# Reshaping a minibinder for a phage baseplate plug protein

The target, a phage baseplate plug family protein from Telmatospirillum sp. J64-1: MSFYDIPLSGLPESFTIRLGGQDYRLTLRWCDAPEGGWLLDLAEAEGATLAAGLPLLPGVDLLAGHAHLGVGGKLWCHSPGGLPPGPGDLGTSAQLIFETDDEEDMP

The 93-residue starting binder: RQNRPFKEFKVKKSDLDKNLSLEDQFKVAAKKVLKEEGISVSDDFEFYTYSKDGDRTVAFARVKDDNDDGYYNVIFSMKGDDDPVSVFFSENN

Structure prediction before any mutation:
């Protein structure tokens, strides 16, 4: 297995990226509510939603409970102090990291 | 958008002092592999929450580069007590 950094703009954004040999659309959005924070939506490159509203919680696989999607890896949030990233933290102090399942991974 | 890979290194458990805490063993492993890459880092590792994934421990840390204001992101992974420690690093600048 290997680890890959997913570059982020630090702003709400949507982009296509290859994870585990397939292209996906990732959308990062900020939910300004009491139980809010950064949320991740995962979609097929063609636009079909696969999972929505995944909170960026450090120390856990963000795709846990979504193994049926067959993404081919784990998705981690790396954030200072082990706390959910604040509104200005993405792409600076906080990172999104992809971990592959297999020795011979595709980014 | 393109992913950016972490560099992976393995450190044998026999090369680590078992009397140290796990965190201190990770620090020694990271400093060893970074030094072999010509990178000098401080002793001030900021460890984040440890995560269990079955019998595997995954730990995330950040450490300051001695030679500039940058940081290295360091990831540790090990399975059980007998497996080598995998150390992954990437510059956070």
């Amino acid at each position: 297995m290997s680890f890959y950094d997913i570059p982020l703009s630090g702003l709400p954004e949507s982009f296509t990226i290859r994870l585990g040999g397939q292209d996906y659309r990732l959308t990062l959005r900020w939910c300004d509510a009491p139980e809010g924070g950064w949320l991740l939506d995962l979609a097929e490159a063609e636009g079909a939603t696969l999972a929505a509203g995944l909170p960026l919680l450090p120390g856990v696989d963000l795709l846990a409970g979504h193994a049926h999607l067959g993404v081919g890896g784990k998705l981690w949030c790396h954030s200072p102090g082990g706390l959910p990233p604040g509104p200005g933290d993405l792409g600076t102090s906080a990172q999104l990291i992809f971990e592959t399942d297999d020795e011979e991974d595709m980014p | 958008r393109q992913n950016r890979p972490f560099k992976e290194f393995k450190v044998k458990k026999s090369d680590l002092d078992k009397n140290l805490s796990l965190e201190d063993q990770f620090k020694v492993a990271a400093k060893k592999v970074l030094k072999e890459e010509g990178i000098s880092v401080s002793d001030d590792f900021e460890f984040y929450t440890y995560s269990k994934d079955g019998d595997r421990t995954v730990a995330f840390a950040r450490v300051k580069d001695d030679n500039d204001d940058g940081y290295y992101n360091v990831i540790f992974s090990m399975k059980g007590d007998d497996d080598p420690v995998s150390v992954f690093f990437s510059e956070n600048n």

The site spans the target's early strands, including Phe3, Tyr4, Asp5 and Ile17, and a face bearing Trp76, His78 and Ile97. All structures and outcomes here are computed, not measured. Each variant is built from the best binder so far, the reference, and compared with it.

## 1. What do Asn3Leu, Tyr48Asp and Ser51Lys do?

Binder Asn3 touches target Tyr4, Ile17 and Arg18; Tyr48 lies along target residues 78–81; Ser51 meets target Gly59 and Trp76. The prediction is about level, so the reference stays. Leucine reaches a wider hydrophobic patch and aspartate hydrogen-bonds to target His78, but lost contacts, including a hydrogen bond to target Arg18, may offset this.

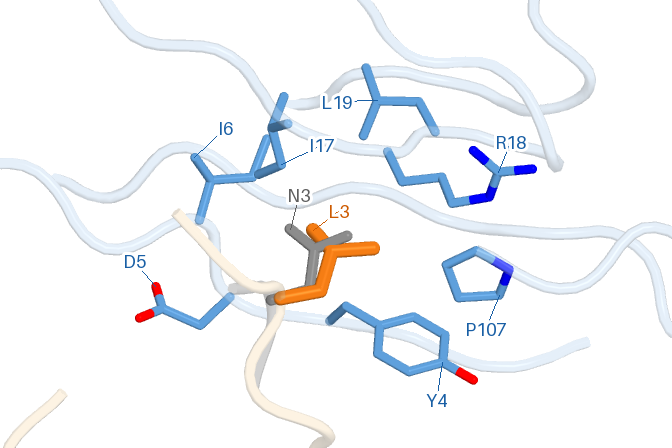
Asn3Leu near target Tyr4, Ile6 and Ile17, with the old side chain gray, the new orange and target residues blue. In every panel, a dashed line is a polar contact in that particular model; the text follows the consensus of the predictions, so the two can differ.

## 2. How do Phe6Leu, Glu8Asp, Ala61Arg and Phe88His fare?

Both binder phenylalanines rest on target Phe3, while Glu8 and Ala61 only graze the target. This variant comes out far behind in the prediction. Leu6 loses target Ile97 and His88 loses target Met1, suggesting that this patch needs large, nonpolar rings.

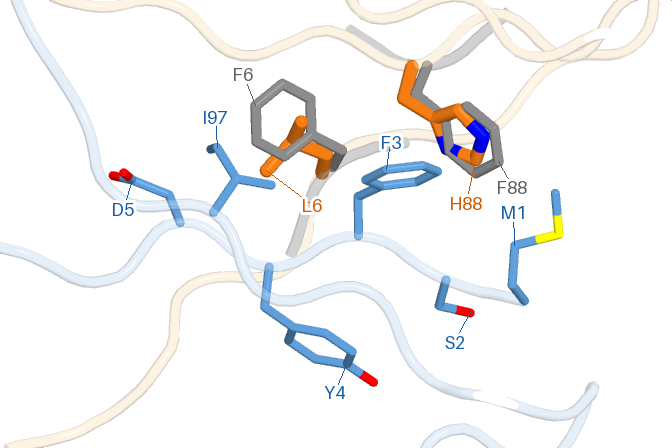
Phe6Leu and Phe88His beside target Met1, Phe3 and Ile97.

## 3. What about Arg4Pro, Phe60Leu, Ala61Asn and Ile75Val?

Binder Arg4 pairs with target Asp5 through backbone and charge, Phe60 and Ile75 share target Ile97, and Ala61 is peripheral. The prediction puts this variant far behind, with no reliable placement to inspect. Proline lacks a backbone NH and could disrupt the pairing, but no change is isolated.

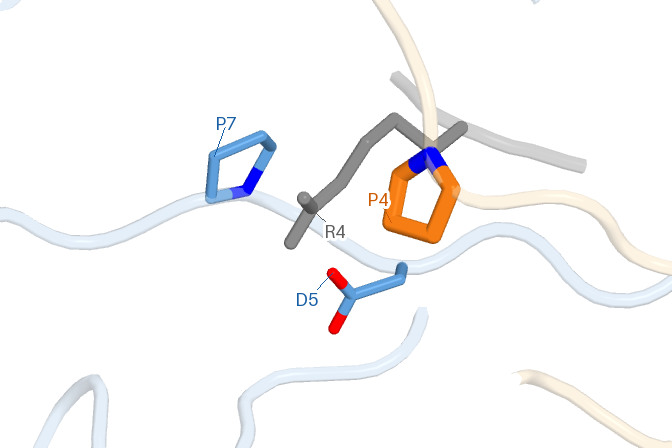
Arg4Pro, laid onto the reference pose, near target Asp5 and Pro7.

## 4. What follows from Arg1Trp, Asn3Ser, Arg4Lys and Phe88Met?

Binder Arg1 and Arg4 form salt bridges with target Glu13 and Asp5; Asn3 touches target Tyr4, and Phe88 target Met1 and Phe3. The variant lands far behind. Both bridges vanish, even though lysine remains positive, and packing thins at binder positions 3 and 88. Arginine's reach and shape may matter alongside its charge.

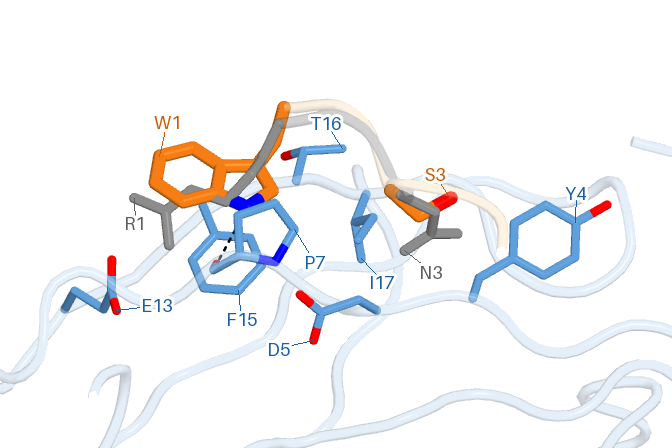
Arg1Trp and Asn3Ser near target Tyr4, Glu13 and Phe15.

## 5. Where do Arg1Ser, Gln2Thr and Arg4Leu lead?

Besides their salt bridges, both binder arginines lean on target Pro7, which Gln2 brushes. This one comes out behind. Ser1 makes no lasting contact and Leu4 keeps only its backbone bond, probably loosening the binder's N-terminal loop.

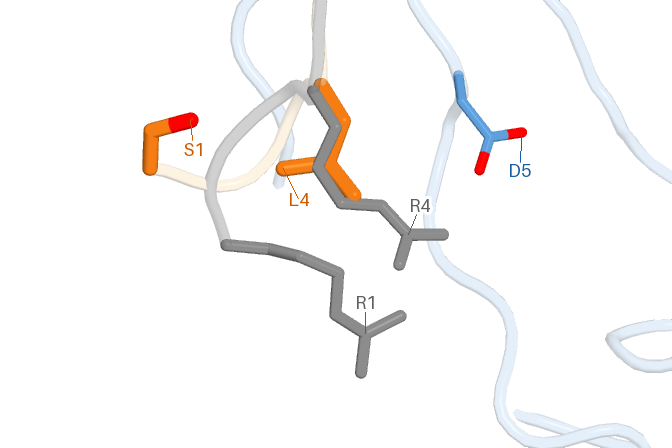
Arg1Ser and Arg4Leu near target Asp5, with the old binder laid onto the new pose.

## 6. What happens with Glu8Met, Asp53Trp and Ile75Met?

Binder Glu8 grazes target Met1, Asp53 pairs with target Lys74, and Ile75 covers target Phe3 and Ile97. The result is roughly a tie, and the reference stands. The binder shifts, with tryptophan against target Phe3, Gly59, Trp76 and Ile97. That may compensate for the lost salt bridge and reduced packing by binder Tyr48.

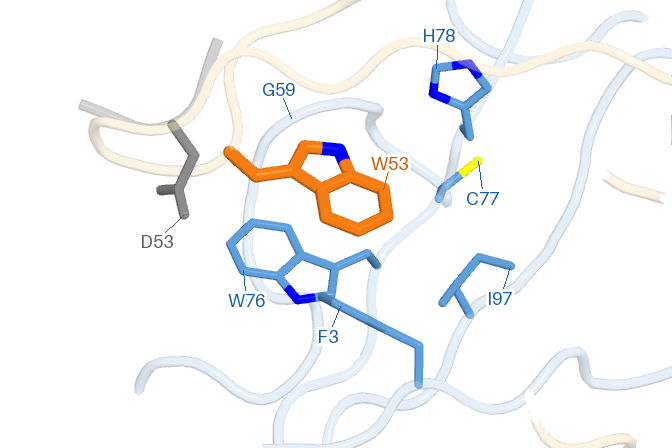
Asp53Trp near target Phe3, Trp76 and Ile97, with the old binder laid onto the new pose.

## 7. How do Arg1His, Arg4Leu and Ile75Leu compare?

The binder arginines engage target Glu13 and Asp5, and Ile75 sits on target Phe3 and Ile97. In the prediction, the variant falls far behind. Leu75 keeps the same partners, so the missing salt bridges are the likelier cause.

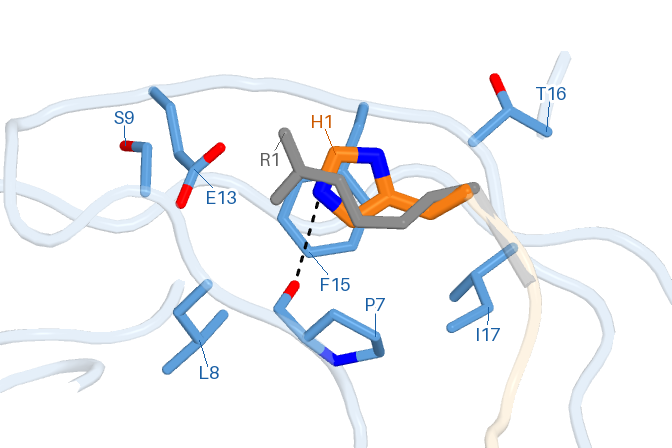
Arg1His beside target Pro7, Glu13 and Phe15.

## 8. What comes of Gln2Glu, Tyr48Glu and Asn92Pro?

Binder Tyr48 covers target His78 and the following loop; Gln2 and Asn92 make only glancing contact. The variant comes out about even and is not kept. Glu48 hydrogen-bonds to target His78, Ser79 and Gly82, so an acid seems a workable substitute for the ring.

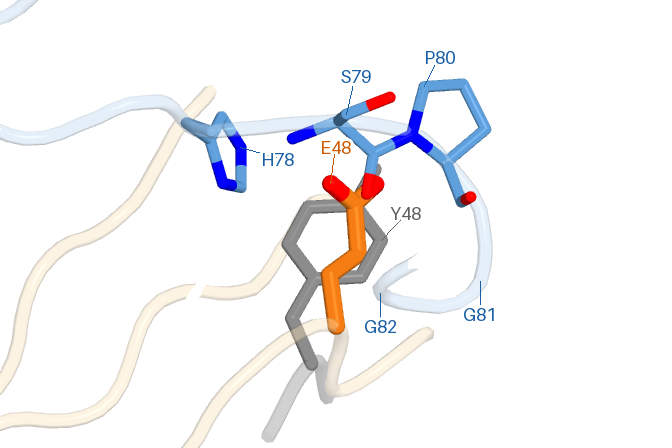
Tyr48Glu along target His78 through Gly82.

## 9. What do Gln2Ser, Pro5Lys and Tyr48Asp bring?

Binder Gln2 skims target Pro7 and Ile17, Pro5 touches target Tyr4, and Tyr48 lies against target residues 78–81. This variant comes out ahead in the prediction and becomes the reference. Ser2 and Lys5 keep the old partners, while Asp48 hydrogen-bonds to target His78 and the backbone of Gly81 and Gly82. A short acid plausibly suits this loop, though it brought no net gain in variant 1, where it bonded differently.

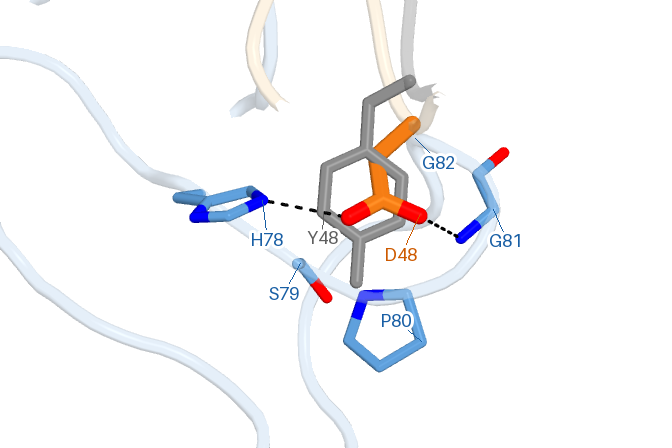
Tyr48Asp along target His78 through Gly82.

## 10. How do Asn3Leu, Lys10Phe, Arg62Phe and Ser86Met fare?

Binder Asn3 now touches target Tyr4, Ile6 and Arg18, and Arg62 meets target His78 and Pro80; Lys10 and Ser86 have no stable partners. The variant moves ahead, and all four changes carry forward. Phe62 keeps arginine's partners, while Leu3 nestles among target Tyr4, Ile6, Ile17, Leu19 and Phe98. Filling that hydrophobic patch is a likely benefit, but variant 1 also had leucine and only tied, so the accompanying changes may matter.

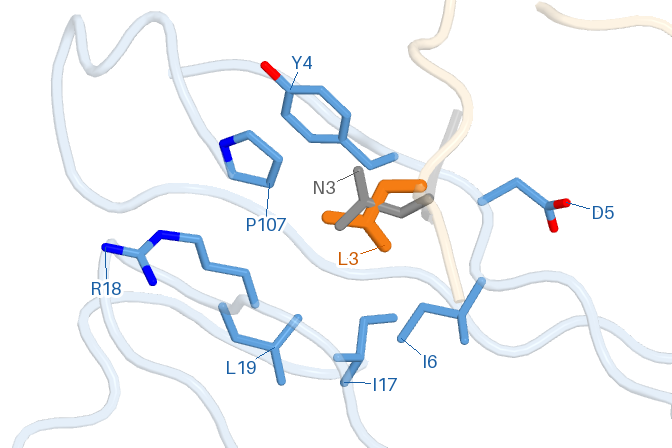
Asn3Leu among target Tyr4, Ile6, Ile17 and Leu19.

## 11. What about Glu8Gln, Asn73Phe and Ile75Met?

Binder Glu8 brushes the target's N-terminus, Asn73 grazes target His78 and Gln95, and Ile75 covers target Phe3 and Ile97. The prediction leaves this variant far behind. Phe73 adds packing, but binder Asp48 loses its bond to target Gly81, and binder Thr49 leaves target Pro58 and Gly59. The bulky ring may unsettle the surrounding fit.

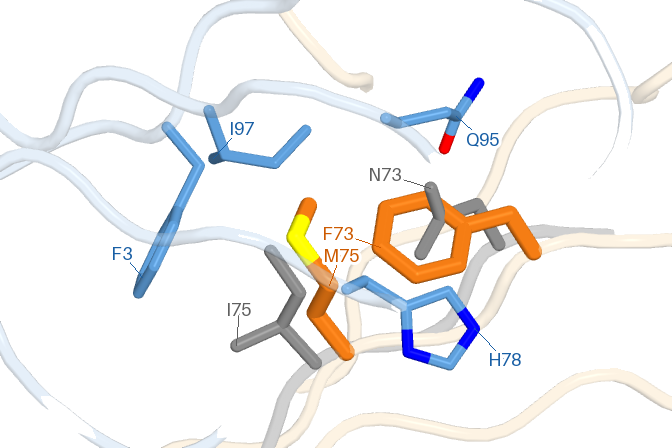
Asn73Phe and Ile75Met near target Phe3, His78, Gln95 and Ile97.

## 12. What follows from Lys52Leu, Val58Ile and Ser90Arg?

Binder Val58 just reaches target Trp76, while Lys52 and Ser90 make no lasting contact. The variant comes out ahead and is the new reference. The larger Ile58 rests on target Phe3 and Trp76, and Arg90 forms a salt bridge with target Asp5. Either could explain the gain; Leu52 remains without a partner.

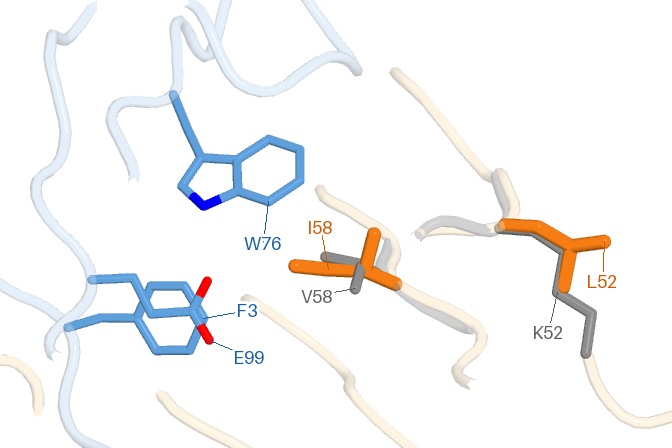
Val58Ile and Lys52Leu with target Phe3, Trp76 and Glu99.

## 13. Where do Arg1Ile, Ala61Tyr, Asn73Thr and Arg90Tyr lead?

Binder Arg1 and Arg90 pair with target Glu13 and Asp5; Asn73 bonds to target His78, which Ala61 grazes. This variant finishes far behind. Ile1 still packs and Thr73 adds a hydrogen bond, but losing both salt bridges probably outweighs that.

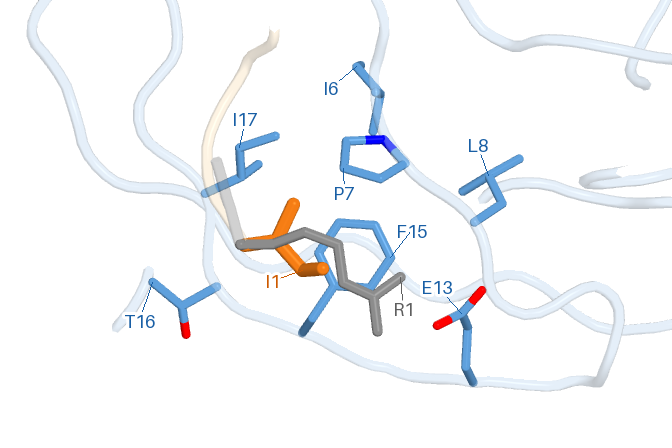
Arg1Ile near target Pro7, Glu13 and Phe15.

## 14. What happens with Thr49Ala, Arg56Lys and Asp66Ile?

Binder Thr49 touches target Pro58 and Gly59, Arg56 pairs with target Glu99, and Asp66 has no stable partner. The prediction places the variant behind. Lysine preserves the salt bridge, so alanine's reduced packing is a plausible cause, as is binder Asp53 losing contact with target Trp76.

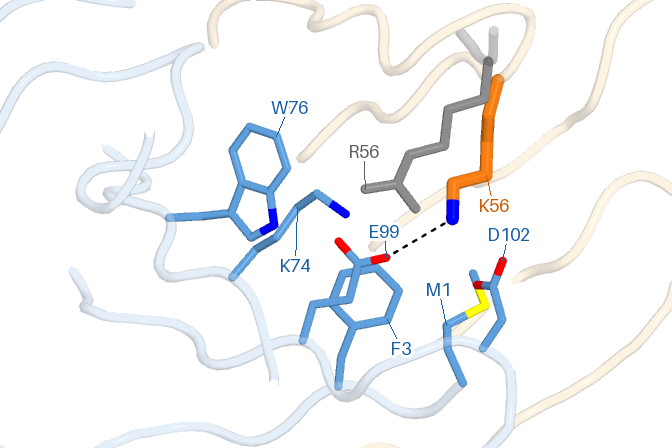
Arg56Lys near target Met1, Lys74 and Glu99.

## 15. What do Leu3Arg, Lys5Thr and Phe88Val do?

Binder Leu3 fills its hydrophobic patch, Lys5 touches target Tyr4, and Phe88 covers target Met1 and Phe3. The variant comes out far behind. Arg3 retains only target Tyr4, the other two disengage, and the binder shifts, losing backbone bonds to target Phe3 and Asp5. Side-chain packing seems to hold that pairing in place.

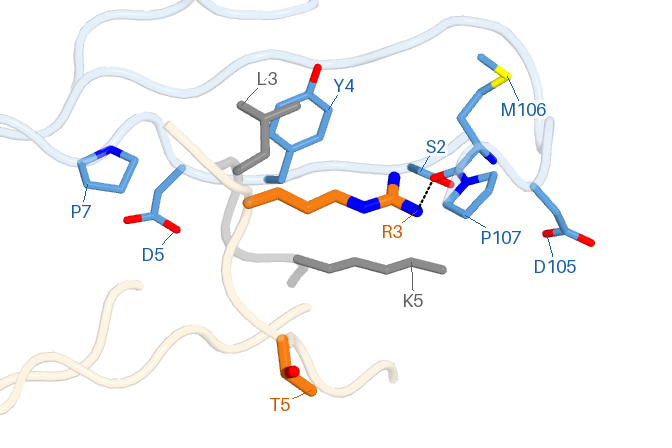
Leu3Arg and Lys5Thr near target Tyr4, Asp5 and Pro107.

## 16. How do Arg4Val, Glu8Met and Phe60Leu compare?

Binder Arg4 pairs with target Asp5, Glu8 is peripheral, and Phe60 spans target Trp76, His78 and Ile97. The prediction has this variant far behind. Val4 cannot form the salt bridge and Leu60 reaches only target His78; both losses probably contribute.

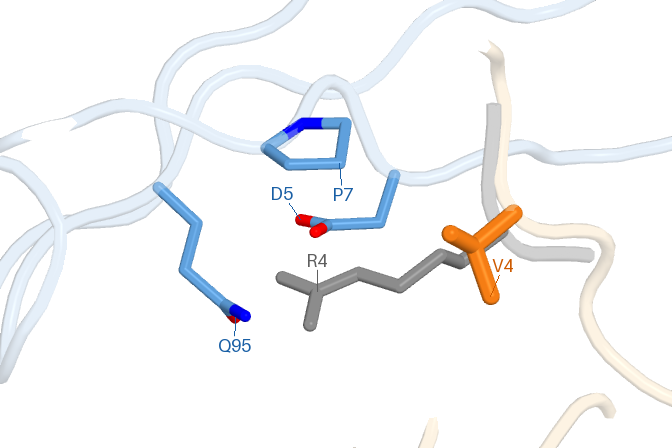
Arg4Val near target Asp5, Pro7 and Gln95.

## What does this target want from a binder?

The best design is variant 12, far ahead of the start in the prediction and with a confidently modelled interface. It combines the changes from variants 9, 10 and 12.

Its sequence: RSLRKFKEFFVKKSDLDKNLSLEDQFKVAAKKVLKEEGISVSDDFEFDTYSLDGDRTIAFAFVKDDNDDGYYNVIFSMKGDDDPVMVFFRENN

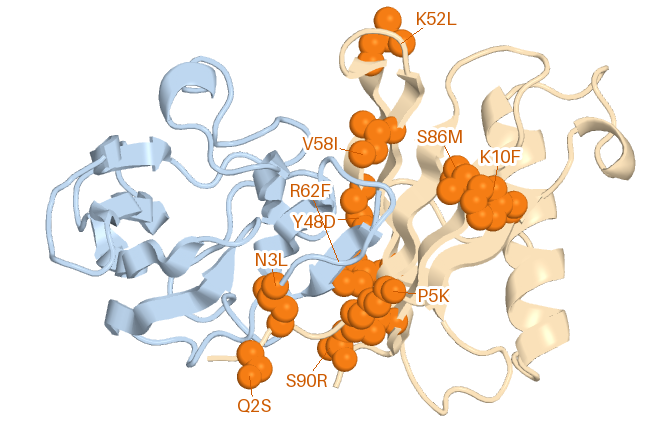
The final complex, target pale blue and binder pale orange, with side chains that differ from the start as orange spheres.

The predictions favor a binder whose N-terminal loop pairs its backbone with target Phe3 and Asp5. They favor arginines at binder positions 1 and 4, facing target Glu13 and Asp5, and leucine at position 3 for the hydrophobic patch.

Around target Phe3, Trp76 and Ile97, they favor nonpolar cover from binder Phe6, Phe60, Phe88, Ile58 and Ile75. At the edges, binder Asp48 suits target His78 and its loop, Thr49 fits against target Pro58, and Arg90 adds a partner for target Asp5.

Because the changes came in groups, these individual roles are inferences. Still, the predictions argue against replacing the binder's N-terminal arginines, shrinking its phenylalanines at 6, 60 and 88, putting charge at position 3 or adding a bulky ring at 73.